# Antibody substitutions against a Bradyrhizobium HTH hxlR-type domain-containing protein

The target, an HTH hxlR-type domain-containing protein: MKPVCLEPRSAAVLARMVAADRPVSAMEIGRDSGLYPNGTSQTWAELGLSLAGPLLEHRLAFKAGRRPIQFDITERGRIAIALFRIIATRQFETAQRKEVVSS

The starting antibody Fv, with heavy (HC) and light (LC) chains each numbered sequentially: VH: DVQLQESGPGLVKPSQSLSLTCTVTGYSITSDDYWNWIRQFPGNELEWMGYINGGGYAYYNPSLKSRISITRDTSKNQFFLQLNPVTTEDTATYYCARGDFLSPGSTYWGQGTLVTVSA VL: DIKMTQSPSLMSASPGEKVTMTCSASSSVIFFYWYQQKPRSSPKPWIYLAIILFSGVPARFSGSGSGTSYSLTISSMEAEDAATYYCQQYYNRFYTFGAGTKLEIK

Computed backbone of the complex, before any changes:
């Protein structure tokens, strides 16, 4: 299977959204990213909107509500993060085998 | 290793409530995974009943939605099934199972507990 | 609601024989799984994402398919492969199992 070209930051956001397993607000996306640990509701909401943009563009997430605006993961997003983890796991296992063999 | 163990009464009367406990060891139920109840009828048919996720949100099979409740006690690392009211058609082996949240197949199953619904 | 139809419901195979069983979904699915169950045991995860074997599953097993049509194949039947095999899908917080295929050894 070919991987979706999913940046590590986008993968981290998708993984958190799948873990939440419900619609989430921009503030929750920003706060849960860990990029601004000392942020405010406003700075987290701004960060969350910025982090959501690429996911919406690639149809990995969608706007799921309007009062407040919330985001949820699409099935395309669920498979993208599932494949990302499988590929990352296999790359880690290959590196471990090469390290053992090269000794 | 993750282990799941079902417990509860093996015999329940019709029109009463079925209550089961899944005790989880080796892994926290507040982690991101999906904590399932699945039953198997005497004819070997499997039915997914519902799950509770690591954040405490539950999702149910629509065929059971009026009768089912899945809850948890995070301090005991346990999650629970309540089915009310029951009929003899609810006689089955009940399993709890852990589903990986990123690839939601059920990777760890309990041994199962037989529940008979009989007058 | 997605219905999963397994075929055949019962089959037999001799040692060394190639075995193929199928599972059809009433609409296209993505998350697709196979389980093996032997008597008096819980189901065991066998194949995930339609094609990837779980750890410890013998290499003679393979999965194939996409969309609405999926197959499990055993390249060369062994006595220990006699079991009931279930397919399962996941879609948007909802799981569905097939009715199972019972595989017996001749």
């Amino acid at each position: 299977m070919k991987p979706v070209c999913l940046e590590p930051r986008s993968a981290a956001v998708l993984a958190r959204m799948v873990a939440a397993d419900r619609p989430v607000s921009a503030m929750e996306i920003g706060r849960d990213s860990g990029l601004y640990p000392n942020g405010t509701s406003q700075t987290w909401a701004e960060l969350g909107l910025s982090l959501a943009g690429p996911l919406l563009e690639h149809r990995l997430a969608f706007k799921a509500g309007r009062r407040p605006i919330q985001f949820d993961i699409t099935e395309r997003g669920r498979i993208a993060i599932a494949l990302f983890r499988i590929i990352a796991t296999r790359q880690f296992e290959t590196a471990q085998r090469k390290e053992v063999v090269s000794s | 290793d993750v282990q799941l163990q079902e417990s509860g009464p093996g015999l329940v009367k019709p029109s009463q409530s079925l209550s089961l406990t899944c005790t989880v060891t080796g892994y926290s139920i507040t982690s991101d995974d999906y904590w399932n109840w699945i039953r198997q009828f005497p004819g070997n048919e499997l039915e997914w009943m519902g799950y509770i996720n690591g954040g405490g949100y539950a999702y149910y099979n629509p065929s059971l939605k009026s009768r089912i409740s899945i809850t948890r006690d995070t301090s005991k690392n346990q999650f629970f099934l309540q089915l009310n009211p029951v009929t003899t058609e609810d006689t089955a082996t009940y399993y709890c199972a852990r589903g990986d949240f990123l690839s939601p197949g059920s990777t760890y199953w309990g041994q199962g507990t037989l529940v008979t619904v009989s007058a | 609601d997605i219905k999963m139809t397994q075929s055949p419901s019962l089959m037999s195979a001799s040692p060394g024989e190639k075995v193929t069983m199928t599972c059809s979904a009433s609409s296209s699915v993505i998350f697709f799984y196979w389980y093996q169950q032997k008597p008096r045991s819980s189901p065991k995860p066998w194949i995930y994402l339609a094609i990837i074997l779980f750890s410890g599953v013998p290499a003679r097993f393979s999965g194939s398919g996409s969309g609405t049509s999926y197959s499990l194949t055993i390249s060369s039947m062994e006595a220990e492969d006699a079991a009931t095999y279930y397919c399962q899908q996941y879609y948007n917080r909802f799981y569905t199992f097939g009715a199972g295929t019972k595989l017996e050894i001749k």

All structures and outcomes here are computed predictions, not measurements.

## HC Tyr59→Phe

Problem: Compared with the starting design, our first reference, does HC Tyr59→Phe improve predicted binding?

Solution: No, predicted binding declines sharply. In CDR-H2, HC Tyr59 hydrogen-bonds to the backbone of target Asp21. Phenylalanine keeps the ring but lacks the hydroxyl, suggesting that this bond matters. The mutant cannot be placed reliably on the target, so its contacts are unknown. The reference stays.

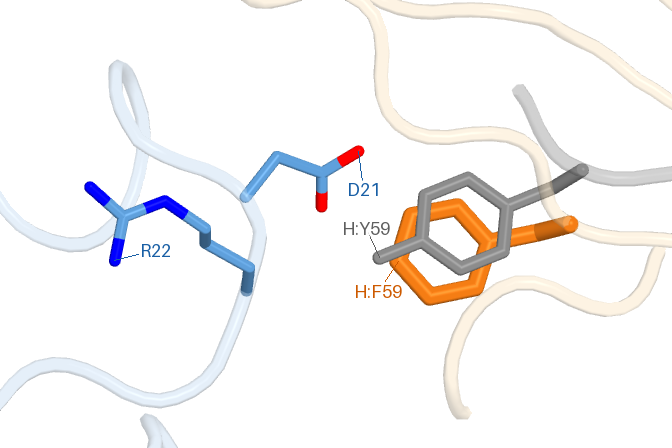
HC Tyr59→Phe near target Asp21 and Arg22, with the old side chain gray, the new one orange and target residues blue. The close-ups each come from a single predicted structure, whose polar contacts are dashed; a bond that most other predictions lack is treated as absent in the text.

## HC Tyr59→His

Problem: Does HC Tyr59→His leave predicted binding intact?

Solution: No, it severely impairs predicted binding and is discarded. Again, no trustworthy complex emerges. Histidine can form hydrogen bonds, but it is shorter than tyrosine and may not reach the backbone of target Asp21.

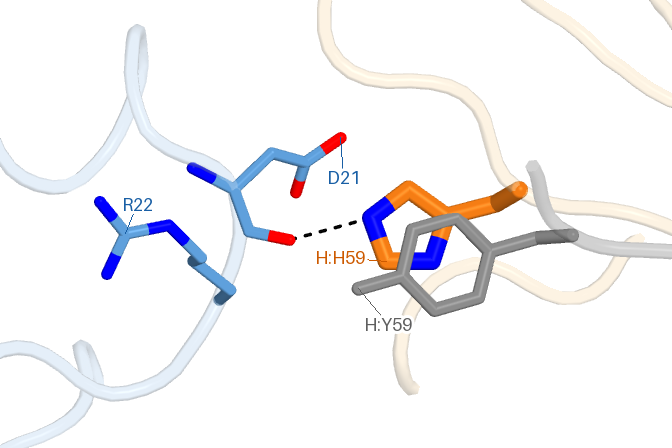
HC Tyr59→His beside target Asp21 and Arg22.

## HC Tyr51→His, HC Leu102→Glu and LC Arg93→His

Problem: Are HC Tyr51→His, HC Leu102→Glu and LC Arg93→His likely to make the binder stickier?

Solution: No, it is predicted to be far less sticky, and the reference stands. There, HC Tyr51 in CDR-H2 hydrogen-bonds to target Asp21, while LC Arg93 in CDR-L3 forms salt bridges with target Asp21 and Asp72. HC Leu102 in CDR-H3 rests against target Val18, Ile81 and Arg85.

Glutamate could be costly in that largely hydrophobic spot, and mostly neutral histidine is a poor substitute in a salt bridge. With the mutant's placement uncertain and three substitutions together, none can be singled out.

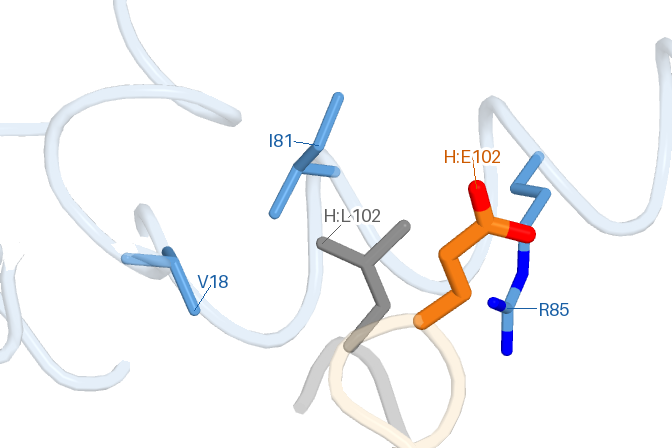
HC Leu102→Glu, overlaid on the reference pose, with target Val18, Ile81 and Arg85.

## HC Ser103→Asn, LC Phe31→Tyr and LC Arg93→Leu

Problem: Do HC Ser103→Asn, LC Phe31→Tyr and LC Arg93→Leu raise, lower or preserve predicted binding?

Solution: They preserve it, but the modelled antibody docks differently. LC residue 31 in CDR-L1 moves from target Arg78, Ile79 and Ala82 to Arg16 and Ala19. LC Leu93, unable to make salt bridges, lies against target Arg31 and Pro37. HC residue 103 in CDR-H3 loses its faint touch on target Arg85. A tie in another pose does not show that the original contacts are dispensable, and the reference is unchanged.

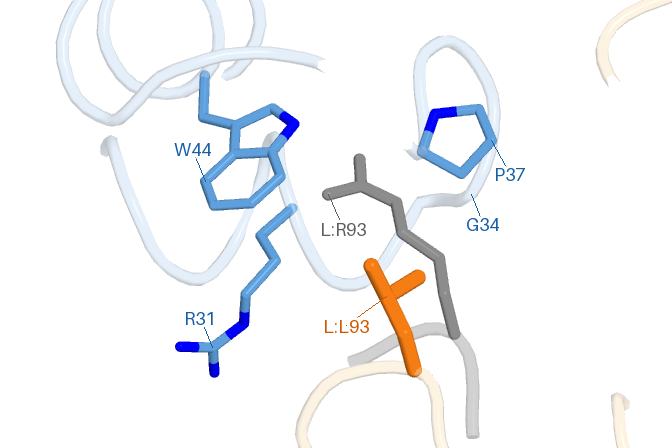
LC Arg93→Leu near target Arg31, Gly34, Pro37 and Trp44, with the reference overlaid on the mutant's pose.

## HC Tyr34→Phe

Problem: Would you keep the HC Tyr34→Phe mutant or drop it?

Solution: Either way; predicted binding hardly shifts, so tyrosine stays. This CDR-H1 ring still leans on target Asp21 but loses its hydrogen bond to target Arg78, which therefore seems expendable. Elsewhere, HC Asn53 gains packing against target Asp21, and LC Ile52 leaves target Ile86.

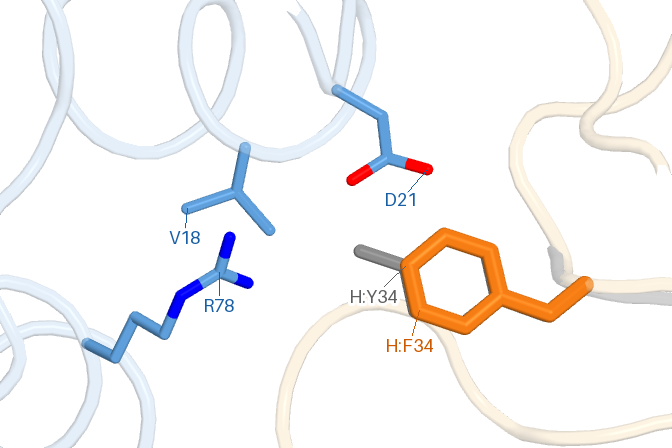
HC Tyr34→Phe among target Val18, Asp21 and Arg78.

## HC Tyr57→Trp, HC Leu102→Ile and LC Ile52→Tyr

Problem: Do HC Tyr57→Trp, HC Leu102→Ile and LC Ile52→Tyr improve predicted binding over the reference?

Solution: Yes, predicted binding improves, and this mutant becomes the reference. HC Trp57 in CDR-H2 gives up tyrosine's hydrogen bond to target Arg22 but still lies against it. HC Ile102 trades target Val18 for Ala82, keeping Ile81 and Arg85. LC Tyr52 in CDR-L2 maintains contact with target Ile86. A broad indole suits arginine's flat, charged end, and isoleucine may fit the target helix better, but the credit belongs to the set.

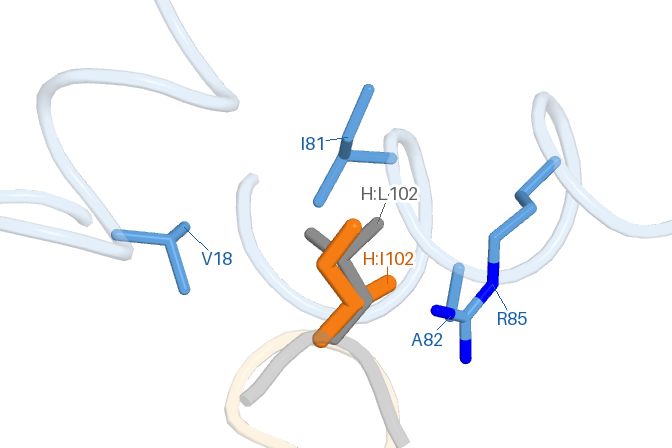
HC Leu102→Ile with target Val18, Ile81, Ala82 and Arg85.

## HC Phe101→Gly

Problem: Does HC Phe101→Gly leave predicted binding intact?

Solution: Yes, and it improves the prediction, giving a new reference. The CDR-H3 phenylalanine sits against target Val18 and Ala19, whereas glycine only grazes Val18 and Arg78. HC Asn53 gains packing against target Asp21. Removing bulk may let neighboring loops settle, though the contacts alone do not fully explain the gain.

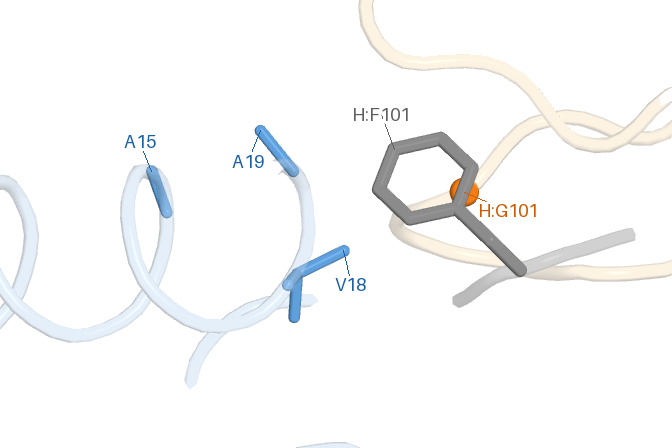
HC Phe101→Gly near target Ala15, Val18 and Ala19.

## HC Ser103→Asp

Problem: Is HC Ser103→Asp likely to make the binder stickier?

Solution: No, binding is expected to be about the same, and serine stays. Both side chains merely brush target Arg85. The added negative charge forms no salt bridge, so being near an arginine is apparently not enough.

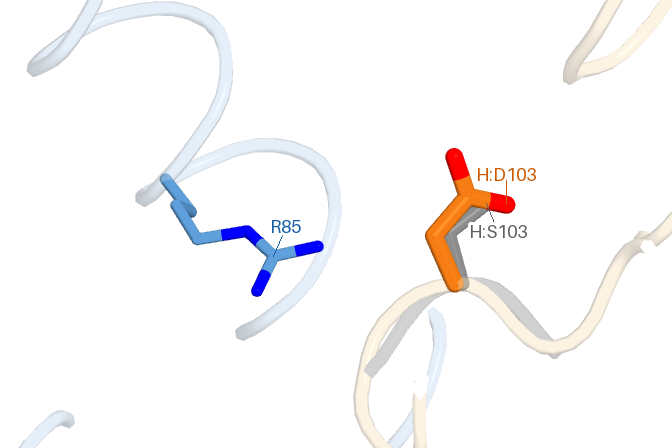
HC Ser103→Asp beside target Arg85.

## HC Tyr34→His

Problem: Does HC Tyr34→His raise, lower or preserve predicted binding?

Solution: It raises predicted binding, and this mutant takes over as the reference. Beforehand, tyrosine hydrogen-bonds to target Asp21, Arg78 and the Val18 backbone. Histidine keeps only the Asp21 bond, but its neighbors gain. HC Asn53 bonds to the target Asp21 backbone, the HC Gly101 backbone bonds to target Arg78, and HC Pro104 settles against that same arginine.

A smaller polar ring plausibly makes room while still holding target Asp21. Phenylalanine, neutral in the starting design, offers neither much extra space nor a hydrogen bond.

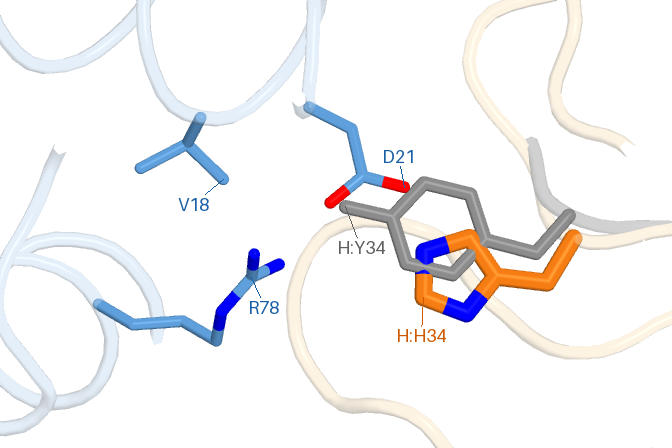
HC Tyr34→His among target Val18, Asp21 and Arg78.

## LC Asn92→Arg

Problem: Would you keep the LC Asn92→Arg mutant or drop it?

Solution: Either way; computed binding is level, and asparagine remains. Its backbone, in CDR-L3, hydrogen-bonds to target Glu75. Arginine instead touches target Phe62 and Glu75, forms a salt bridge with Asp72 and bonds to the Ile73 backbone. The cost of ordering and desolvating a long, charged side chain may cancel these gains.

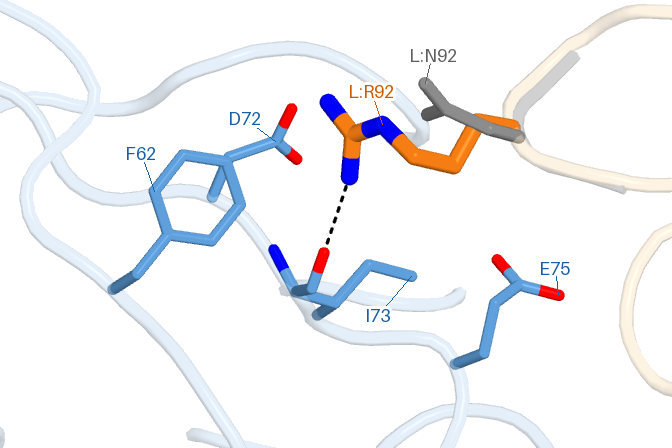
LC Asn92→Arg with target Phe62, Asp72, Ile73 and Glu75.

## HC Trp57→Arg

Problem: Compared with the reference, does HC Trp57→Arg improve predicted binding?

Solution: No, predicted binding falls steeply, so tryptophan stays. The new arginine still meets target Arg22, putting two positive charges together. Repulsion probably unsettles the wider interface: HC His34 and Asn53 lose hydrogen bonds to target Asp21 and its backbone, and HC Gly101 loses its bond to target Arg78.

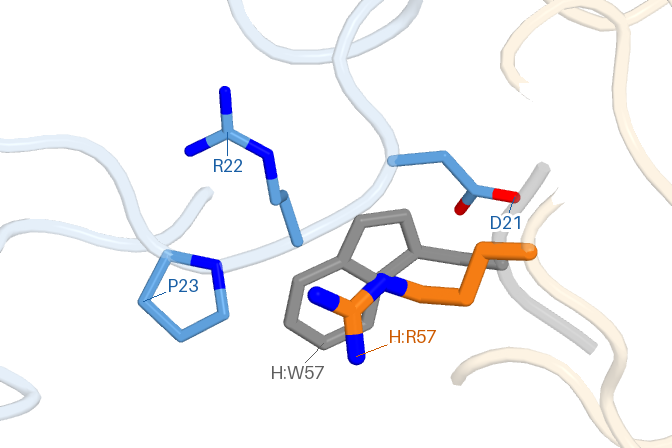
HC Trp57→Arg beside target Asp21, Arg22 and Pro23.

## LC Ile51→Ser

Problem: Does LC Ile51→Ser leave predicted binding intact?

Solution: Yes, the prediction is essentially untouched. Neither side chain at this CDR-L2 position makes lasting contact with the target, which likely explains the tolerance. The reference keeps isoleucine.

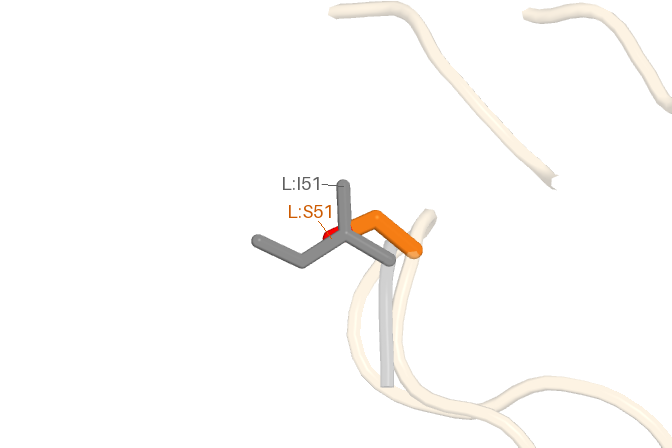
LC Ile51→Ser, with no target residue near enough to draw.

## HC Asp32→Glu, HC Trp57→Arg and LC Ile30→Gly

Problem: Are HC Asp32→Glu, HC Trp57→Arg and LC Ile30→Gly likely to make the binder stickier?

Solution: No, it is predicted to be less sticky and is set aside. HC Glu32 in CDR-H1 retains contact with target Ala19. LC Gly30 in CDR-L1 only skims target Glu75 and Ile79, losing isoleucine's packing against the latter. HC Arg57 again faces target Arg22, and the same hydrogen bonds vanish, making repulsion a likely contributor. The contacts do not explain why the decline is milder than with HC Trp57→Arg alone.

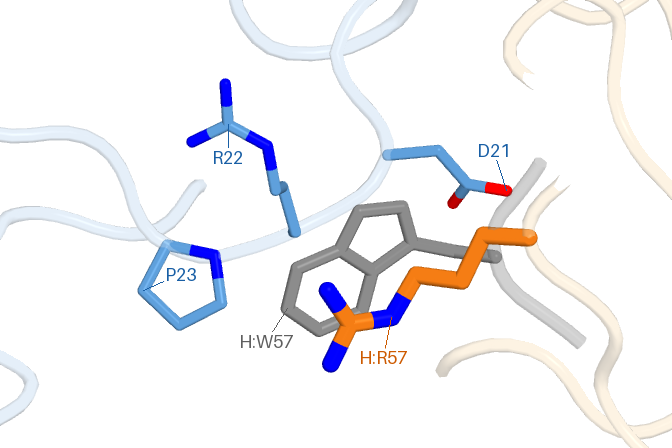
HC Trp57→Arg in the triple mutant, near target Asp21, Arg22 and Pro23.

## HC Asp100→Gly

Problem: Does HC Asp100→Gly raise, lower or preserve predicted binding?

Solution: It lowers predicted binding greatly, so aspartate stays. Glycine removes the CDR-H3 salt bridge to target Arg85. HC Gly101 and Pro104 also release target Arg78, although HC Ile102 picks up target Val18. The aspartate may both pair with a charge and hold the loop in position.

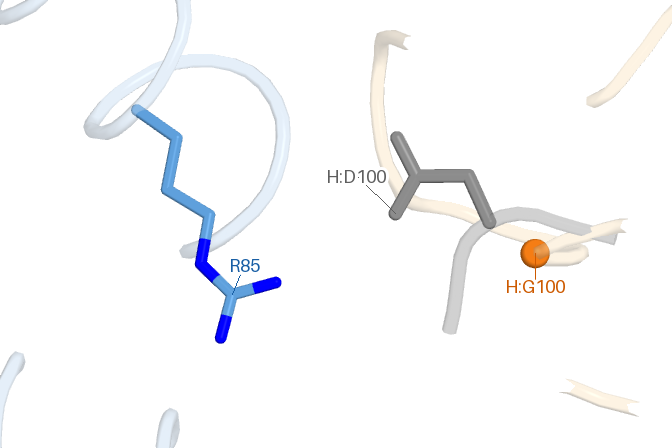
HC Asp100→Gly beside target Arg85.

## HC Pro104→Val

Problem: Would you keep the HC Pro104→Val mutant or drop it?

Solution: Drop it; modelled binding suffers badly. Proline rests against target Arg78, while valine finds no stable contact, and the HC Gly101 backbone bond to that arginine disappears. Proline's rigid ring probably shapes CDR-H3 in a way that a similarly sized hydrophobic residue cannot.

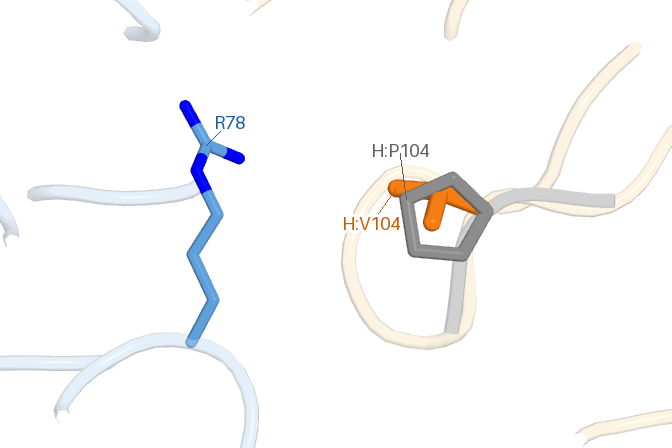
HC Pro104→Val beside target Arg78.

## The final design and what the target wants

The best design carries HC Tyr34→His, Tyr57→Trp, Phe101→Gly and Leu102→Ile, plus LC Ile52→Tyr. It is predicted to bind far better than the start, with moderate confidence in the modelled interface.

Its sequence: VH: DVQLQESGPGLVKPSQSLSLTCTVTGYSITSDDHWNWIRQFPGNELEWMGYINGGGWAYYNPSLKSRISITRDTSKNQFFLQLNPVTTEDTATYYCARGDGISPGSTYWGQGTLVTVSA VL: DIKMTQSPSLMSASPGEKVTMTCSASSSVIFFYWYQQKPRSSPKPWIYLAIYLFSGVPARFSGSGSGTSYSLTISSMEAEDAATYYCQQYYNRFYTFGAGTKLEIK

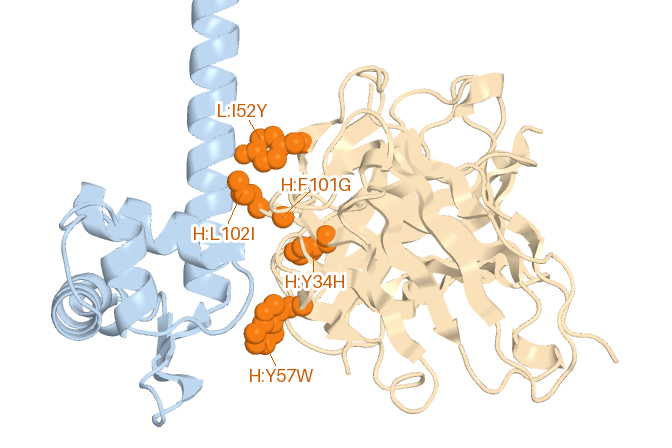
The final complex, with the target pale blue, the binder pale orange and side chains that differ from the start as orange spheres.

Around target Asp21, the predictions favor polar partners: HC His34, Tyr51, Asn53 and especially Tyr59, where neither phenylalanine nor histidine serves. LC Arg93 adds salt bridges to target Asp21 and Asp72, though it is never changed alone. Against target Arg22, they favor an aromatic residue at HC 57.

Along the target helix, they favor HC Asp100 opposite target Arg85, with tiny HC Gly101 and rigid HC Pro104 at target Arg78. Hydrophobic and aromatic side chains at HC 102 and LC 30, 31, 48, 49 and 52 cover target Ile79, Ile81, Ala82 and Ile86.

The predictions argue against positive charge at HC 57, a bulky ring at HC 101, and removing the HC Tyr59 hydroxyl, Asp100 carboxylate or Pro104 ring. Extra charge at HC 103 or LC 92 brings no predicted benefit, while smaller residues at HC 34 and 101 do, apparently by letting their neighbors fit.